# A nanobody against MSS4, mutation by mutation

A phenylalanine on a short helix marks this site on MSS4, a guanine nucleotide exchange factor, here from a vesper bat. A methionine sits beside it, with acidic loop residues on either side. All structures and binding outcomes below come from computer prediction, not experiment.

Target sequence: MEPAAPRDELVSAEGRNRKAVLCQRCGSRVLQPGTALFSRRQLFLPSMRKKPALAEGSSPEGDLLQEHWLVEDMFIFENVGFTKDVGNVKFLVCADCEIGPIGWHCLDDKNSFYVALERVSHE

Starting nanobody: QVQLQESGGGLVQAGGSLRLSCTYSGQTSGILMFGWFRQAPGKERETVATIMVSTGLTQYADAVKGRFTISRDNAKDTVYLEMNSLKPEDTAVYYCASKVRRRGEPSYINWGQGTQVTVSS

The predicted pose of the binder on its target:
């Protein structure tokens, strides 16, 4: 059985975000409508907290998330920040309130930035 | 508002090098990132390189990776694009841009006037 209806409200025929992408905590804009691509990819994101430090040697709790907004040009982002490197990954956070991780970026794949649908709101 | 002024363009032979400069001024406290863009005749403007102010994280278009370097000198209020191993297909008008965030409001982009780079074969 496949879920379909909720994604039609969020994803255009071209695979783009129909709505603005916002921080769940403070409402700051992360992405304008139409600027990202819907992508299914299994990525682990640590649990949301303010100013995630994500030090090496720690095994933090988190979620395996399946649905993301893919951004291929970093210049498209509105209010996003990045954590320090965690291995070959940087996590994305809200630039205004610093809550996160809301997203994921592999340093070896320079043209792919992911924002998790479950970690943001859409309006 | 942010003002941007490019310089350093010109004519260069293939394989040559140029450094573009972008001096920024005005209300610069809200700048999230800078970018270099280019537009060749009959083509759409495309991103060349981006630098995030807060972290220094950079991103490059595939066509320029390994040949171009974006950097920022905070003391001189200047962003650079160092271009090496230039090819005729790099010929374009190059624009500096800043993405300016405003708390609680949508961001906006300021553009420079552009500087012509011509790479002869």
């Amino acid at each position: 059985m496949e879920p379909a209806a909720p994604r039609d409200e969020l994803v255009s025929a071209e695979g783009r975000n129909r709505k603005a992408v916002l921080c769940q905590r403070c409402g700051s804009r992360v992405l304008q409508p139409g600027t990202a691509l819907f992508s299914r990819r299994q990525l682990f994101l640590p649990s949301m907290r303010k100013k995630p430090a994500l030090a090496e040697g720690s095994s933090p709790e988190g979620d395996l998330l399946q649905e993301h907004w893919l951004v291929e040009d970093m210049f498209i982002f509105e209010n996003v920040g990045f954590t320090k490197d965690v291995g070959n990954v940087k996590f994305l956070v809200c630039a205004d309130c610093e809550i996160g991780p809301i997203g994921w970026h592999c340093l070896d794949d320079k043209n792919s930035f992911y924002v998790a649908l479950e970690r943001v709101s859409h309006e | 508002q942010v003002q941007l002024q490019e310089s350093g363009g010109g004519l260069v032979q293939a394989g040559g090098s140029l450094r573009l400069s972008c001096t920024y001024s005005g209300q610069t406290s809200g700048i999230l990132m800078f970018g270099w863009f280019r537009q060749a005749p009959g083509k759409e403007r495309e991103t060349v390189a981006t630098i995030m102010v807060s972290t220094g994280l950079t991103q490059y278009a595939d066509a320029v990776k390994g040949r171009f370097t974006i950097s920022r000198d905070n003391a001189k209020d200047t962003v650079y694009l160092e271009m090496n191993s230039l090819k005729p297909e790099d010929t374009a008008v190059y624009y500096c841009a800043s993405k300016v965030r405003r708390r609680g409001e949508p961001s906006y982009i300021n553009w420079g006037q552009g500087t012509q780079v011509t790479v002869s074969s």

Numbering is sequential along each chain, not by an antibody scheme. That phenylalanine is the target's Phe75, and the binder meets it with Met33, Phe37, Thr50, Lys99 and Ile109. Every mutation is in the binder, and each trial is built on and compared with the working design, the best one up to that point.

## Trial 1: Pro106Leu + Ser107Asn

In CDR3, Pro106 grazes the target's Gln32 and Glu78, while Ser107 hydrogen-bonds to Glu78 through both backbone and side chain. Computed binding holds level, and the pair is not kept. Leu106 rests against the target's Arg29, and Asn107 bonds to Asn79 and the Glu78 backbone, plausibly trading one polar arrangement for an equivalent one.

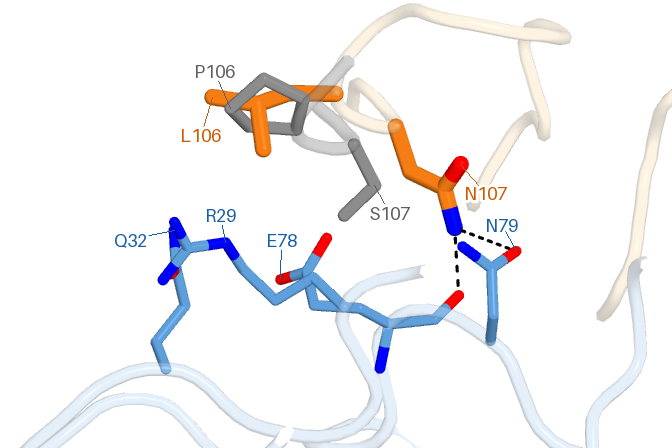
Ser107Asn and Pro106Leu near target Arg29, Gln32, Glu78 and Asn79, with old side chains gray, new ones orange and target residues blue. In every panel, a dashed line is a polar contact in that particular model; some don't hold up in repeat predictions, and the text doesn't count them.

## Trial 2: Leu32Pro + Thr55Arg + Ser107Arg

Leu32 in CDR1 leans on the target's Glu78, Ser107 bonds to it, and Thr55 in CDR2 brushes the target's Phe82. The variant ranks far worse, with no reliable placement on the target. Proline may distort CDR1, or the long arginines may not fit; the causes cannot be separated.

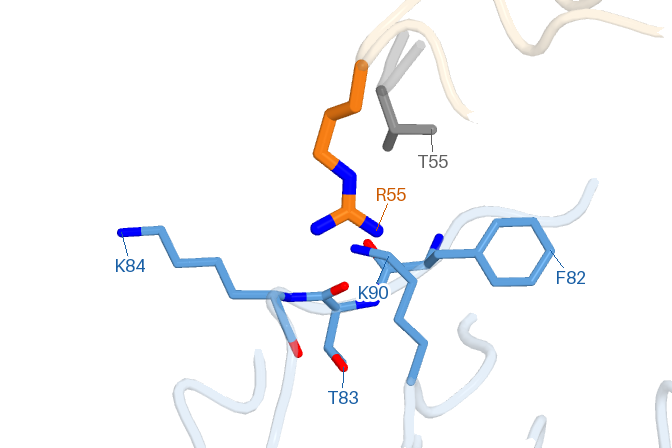
Thr55Arg, overlaid on the earlier pose, near target Phe82, Thr83, Lys84 and Lys90.

## Trial 3: Gln59Glu

Gln59 in CDR2 hydrogen-bonds to the target's Asn111 and the backbones of Glu72, Met74 and Lys110, and touches Asp73, Met74 and Phe113. The mutant is a poorer predicted binder. Glu59 bonds to the target's His105 and Asn111 backbone, but the three original backbone bonds vanish, as does binder Asp62's bond to Asn111. Glutamine both donates and accepts hydrogen bonds, whereas glutamate only accepts, which probably explains the loss.

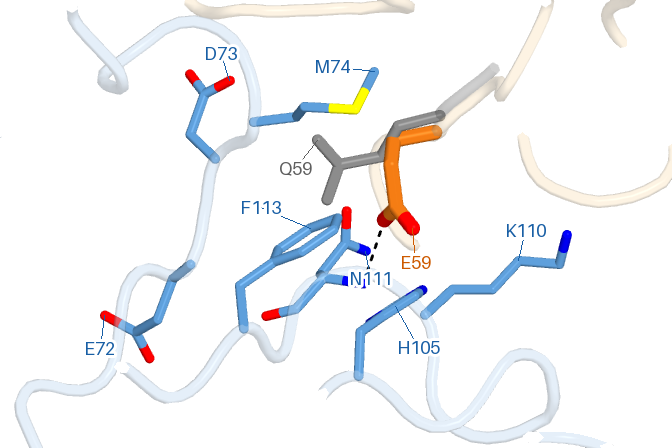
Gln59Glu among target Glu72, Asp73, Met74, His105, Lys110, Asn111 and Phe113.

## Trial 4: Phe34Leu + Thr50Ile + Ser107Tyr

Phe34 in CDR1 skims the target's Phe75, Thr50 in CDR2 lies against Met74 and Phe75, and Ser107 bonds to Glu78. The modelled interface deteriorates. Ile50 keeps the same neighbours, Leu34 makes no lasting contact, and Tyr107 lies against Glu78 and Asn79 without hydrogen bonds. Binder Lys99 also loses its salt bridge to Glu78, so disruption there is one possible cause.

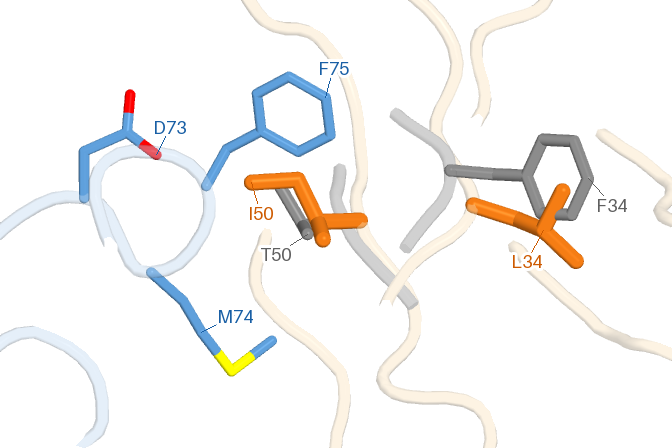
Thr50Ile and Phe34Leu beside target Asp73, Met74 and Phe75.

## Trial 5: Gly35Leu + Lys99Trp

Gly35 in CDR1 only just reaches the target's Phe75. Lys99 in CDR3 lies along that ring, hydrogen-bonds to the backbones of Phe75, Ile76 and Phe77, and forms a salt bridge with Glu78. Computed binding goes down steeply, and the complex cannot be modelled with confidence. Tryptophan cannot reproduce lysine's bonding, and leucine may crowd Phe75; either could be responsible.

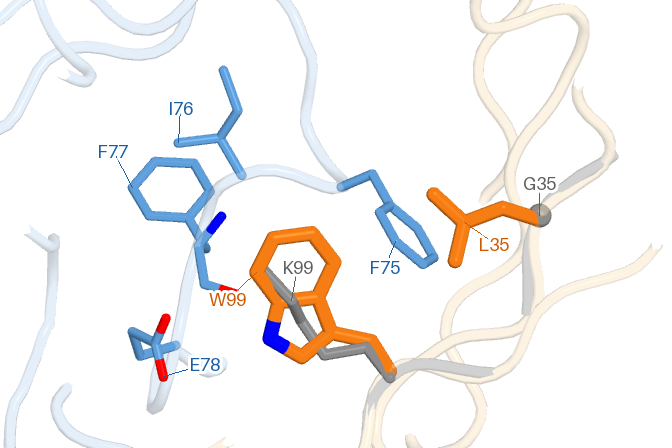
Lys99Trp and Gly35Leu, overlaid on the earlier pose, near target Phe75, Ile76, Phe77 and Glu78.

## Trial 6: Leu57Phe + Ser107Tyr

Leu57 in CDR2 sits against the target's Met74, Phe82 and Lys90, and Ser107 bonds to Glu78. This pair underperforms in silico. Phe57 additionally reaches the target's His105, Leu107 and Phe113, but binder Met52 loses touch with Met74. Tyr107 keeps only the backbone bond to Glu78, and the Lys99 salt bridge again disappears. Tyrosine is suspect in both its trials, though it is never tested alone.

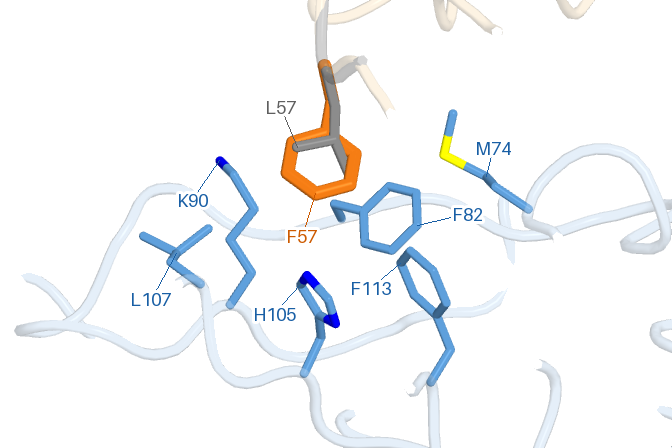
Leu57Phe among target Met74, Phe82, Lys90, His105, Leu107 and Phe113.

## Trial 7: Glu105Gly + Ser107Thr

Glu105 in CDR3 has no persistent target contact, while Ser107 bonds to the target's Glu78. The modelled interface improves, and this becomes the working design. Thr107 preserves serine's hydrogen bonds and adds close contact with Glu78, presumably through its methyl group. Gly105 makes no steady contact, but removing a negative charge near an acidic surface could also help.

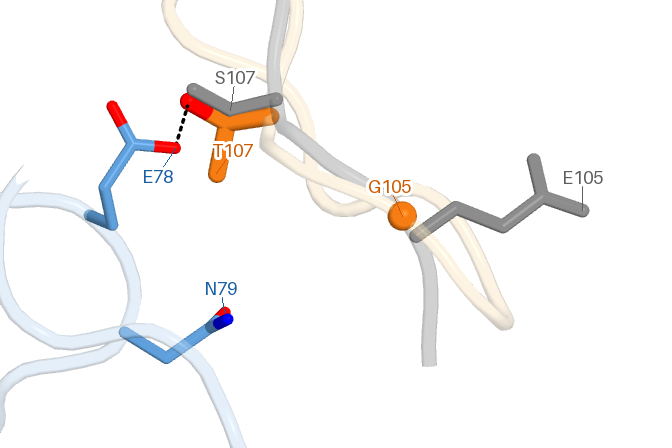
Ser107Thr and Glu105Gly near target Glu78 and Asn79.

## Trial 8: Thr107Ile

Thr107 both touches and hydrogen-bonds to the target's Glu78. With isoleucine, the nanobody is a much poorer predicted binder. Ile107 contacts Glu78 and Asn79, but the hydrogen bonds go, along with the Lys99 salt bridge. Both side chains are beta-branched, so this single mutation suggests a need for a small polar group, which serine and asparagine also supply.

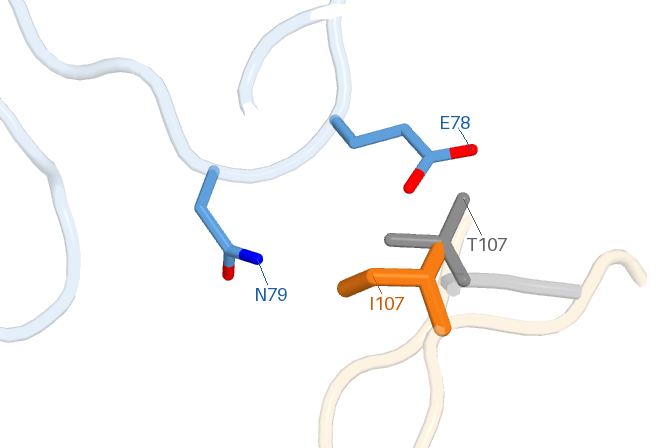
Thr107Ile beside target Glu78 and Asn79.

## Trial 9: Lys99Arg

Lys99 bonds to the target's backbone from Phe75 to Phe77, touches Phe75 and pairs with Glu78. The mutant outperforms the working design in silico and replaces it. Arg99 keeps the backbone bonds to Phe75 and Phe77 and lies against both residues and Glu78, while binder Met33 gains contact with Phe77. The broad guanidinium group seems to cover this surface better, even without the Ile76 bond or the salt bridge.

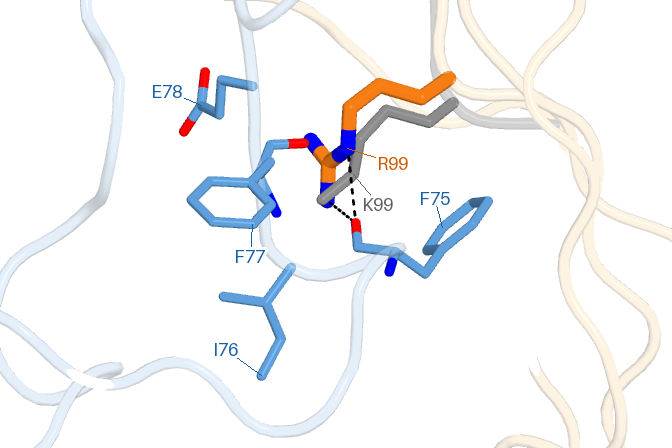
Lys99Arg beside target Phe75, Ile76, Phe77 and Glu78.

## Trial 10: Gly56Asp + Pro106Gly

Gly56 in CDR2 stays clear of the target, and Pro106 grazes its Arg29 and Glu78. The ranking scarcely moves, so neither mutation is adopted. Asp56 also stays clear, and Gly106 additionally brushes Asn79. Binder Gly105 gains a backbone bond to Arg29, Arg99 a salt bridge to Glu78, and Arg101 contact with Ala95, yet these bring no evident benefit.

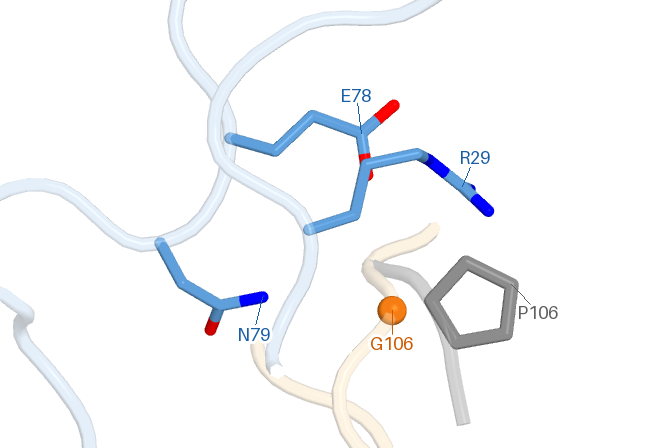
Pro106Gly near target Arg29, Glu78 and Asn79.

## Trial 11: Thr55Ile + Arg99Ser

Thr55 now rests on the target's Phe82, and Arg99 spans Phe75, Phe77 and Glu78. Computed binding goes down sharply, leaving no trustworthy model of the complex. Serine is probably too short to replace arginine's bonds and packing, although Ile55 may share the blame.

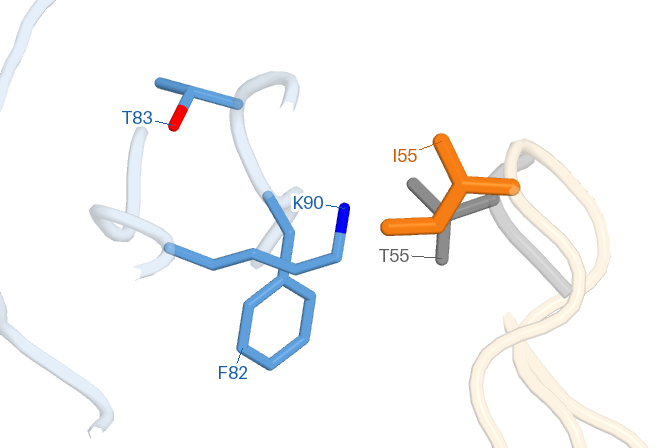
Thr55Ile, overlaid on the earlier pose, near target Phe82, Thr83 and Lys90.

## Trial 12: Gly56Asp + Pro106Gly + Tyr108Glu

Gly56 and CDR3's Tyr108 have no stable target contacts, and Pro106 skims the target's Arg29 and Glu78. The variant performs comparably in silico, and the working design stands. Gly106 again brushes Asn79 as well. Neither new acid engages the target, which may be why their charges are tolerated.

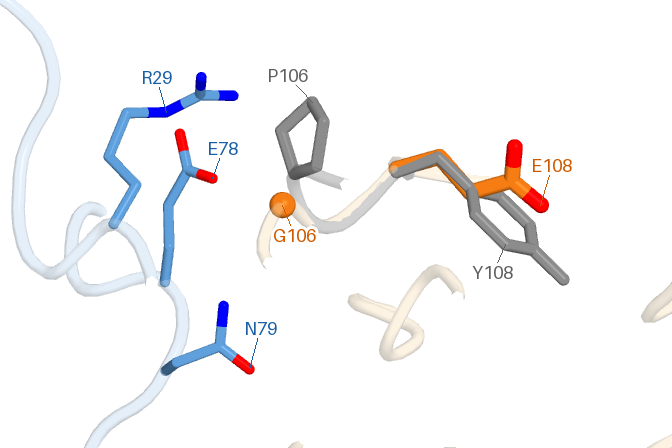
Pro106Gly and Tyr108Glu with target Arg29, Glu78 and Asn79.

## Trial 13: Gly35Asp + Thr55Val

Gly35 lies at the edge of the target's Phe75, and Thr55 rests on Phe82. The pair ranks worse. Val55 contacts Phe82 and Lys90. Asp35 presses against Phe75 but brings its charge near the target's Asp73, which loses its hydrogen bond and packing with binder Thr47. Repulsion between the aspartates is a likely cause, though it is not isolated.

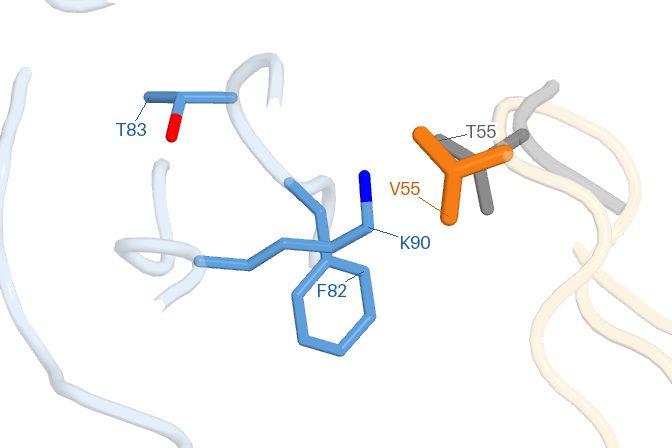
Thr55Val near target Phe82, Thr83 and Lys90.

## Trial 14: Ala97Asp + Ser98Ala

Both residues, at the base of CDR3, touch the target's Phe75 only lightly. The modelled interface deteriorates. The replacements touch it just as lightly, so contacts do not explain the result.

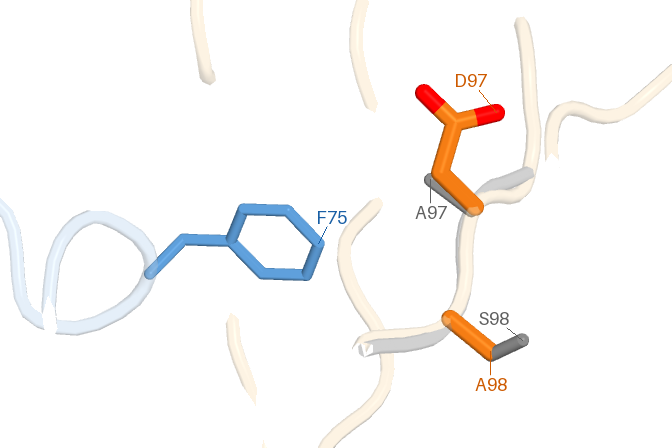
Ala97Asp and Ser98Ala near target Phe75.

## Trial 15: Ser54Asn + Arg103Gly + Pro106Gly

Ser54 in CDR2 and Arg103 in CDR3 make no lasting target contact, while Pro106 grazes the target's Arg29 and Glu78. Computed binding goes up, and all three mutations enter the working design. Asn54 brushes the target's Gly81 and Phe82, Gly103 remains free, and Gly106 also reaches Asn79. The backbone of binder Gly105 now bonds to Asn79 and the Arg29 backbone. A more flexible CDR3 may settle better, but Pro106Gly brought no gain in earlier combinations, so no single mutation earns the credit.

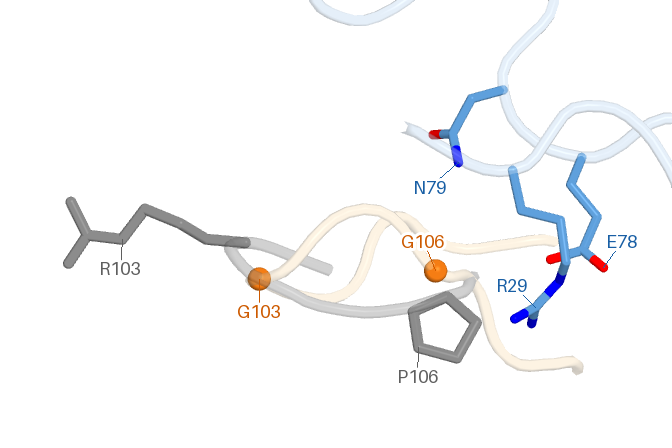
Pro106Gly and Arg103Gly near target Arg29, Glu78 and Asn79.

## Trial 16: Phe34Trp

Phe34 skims the target's Phe75. Predicted binding is essentially unchanged, and the mutation is dropped. Trp34 is equally peripheral, suggesting that its larger ring adds little to the interface.

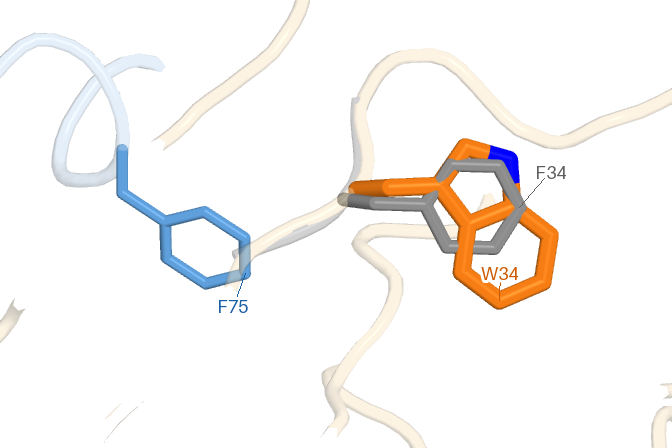
Phe34Trp near target Phe75.

## The resulting design

The best design overall comes from trial 15 and carries Ser54Asn + Lys99Arg + Arg103Gly + Glu105Gly + Pro106Gly + Ser107Thr. It is a far better predicted binder than the starting nanobody, with a confidently modelled interface.

Final sequence: QVQLQESGGGLVQAGGSLRLSCTYSGQTSGILMFGWFRQAPGKERETVATIMVNTGLTQYADAVKGRFTISRDNAKDTVYLEMNSLKPEDTAVYYCASRVRRGGGGTYINWGQGTQVTVSS

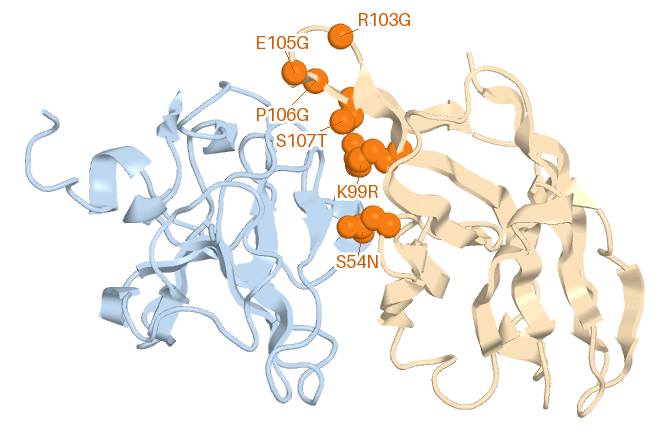
The final complex, with the target pale blue, the binder pale orange and side chains that differ from the start as orange spheres.

## What this target wants

The predictions favor a largely hydrophobic cover for the target's Met74, Phe75 and Phe82, supplied by binder Met33, Phe37, Thr50, Met52, Thr55, Leu57 and Ile109. Around it, the binder's Thr47 bonds to Asp73, Asp62 to Asn111, and Arg101 to Ala95 and Asp96.

Three binder positions have preferences supported by single mutations. Position 59 favors glutamine's amide over an acid, facing the target's backbone. Position 99 favors a long, basic hydrogen-bond donor, with arginine ahead of lysine. Position 107 favors a small polar residue, such as threonine, that can bond to the target's Glu78. Glycines at 103, 105 and 106 accompany predicted gains, but only in combinations.

The predictions argue against a hydrophobic residue at 107 and, less firmly, against bulk there, tryptophan or serine at 99, and an acid at 35 near the target's Asp73. Extra contacts alone do not guarantee better computed binding; the favored mutations add packing while preserving the main hydrogen bonds.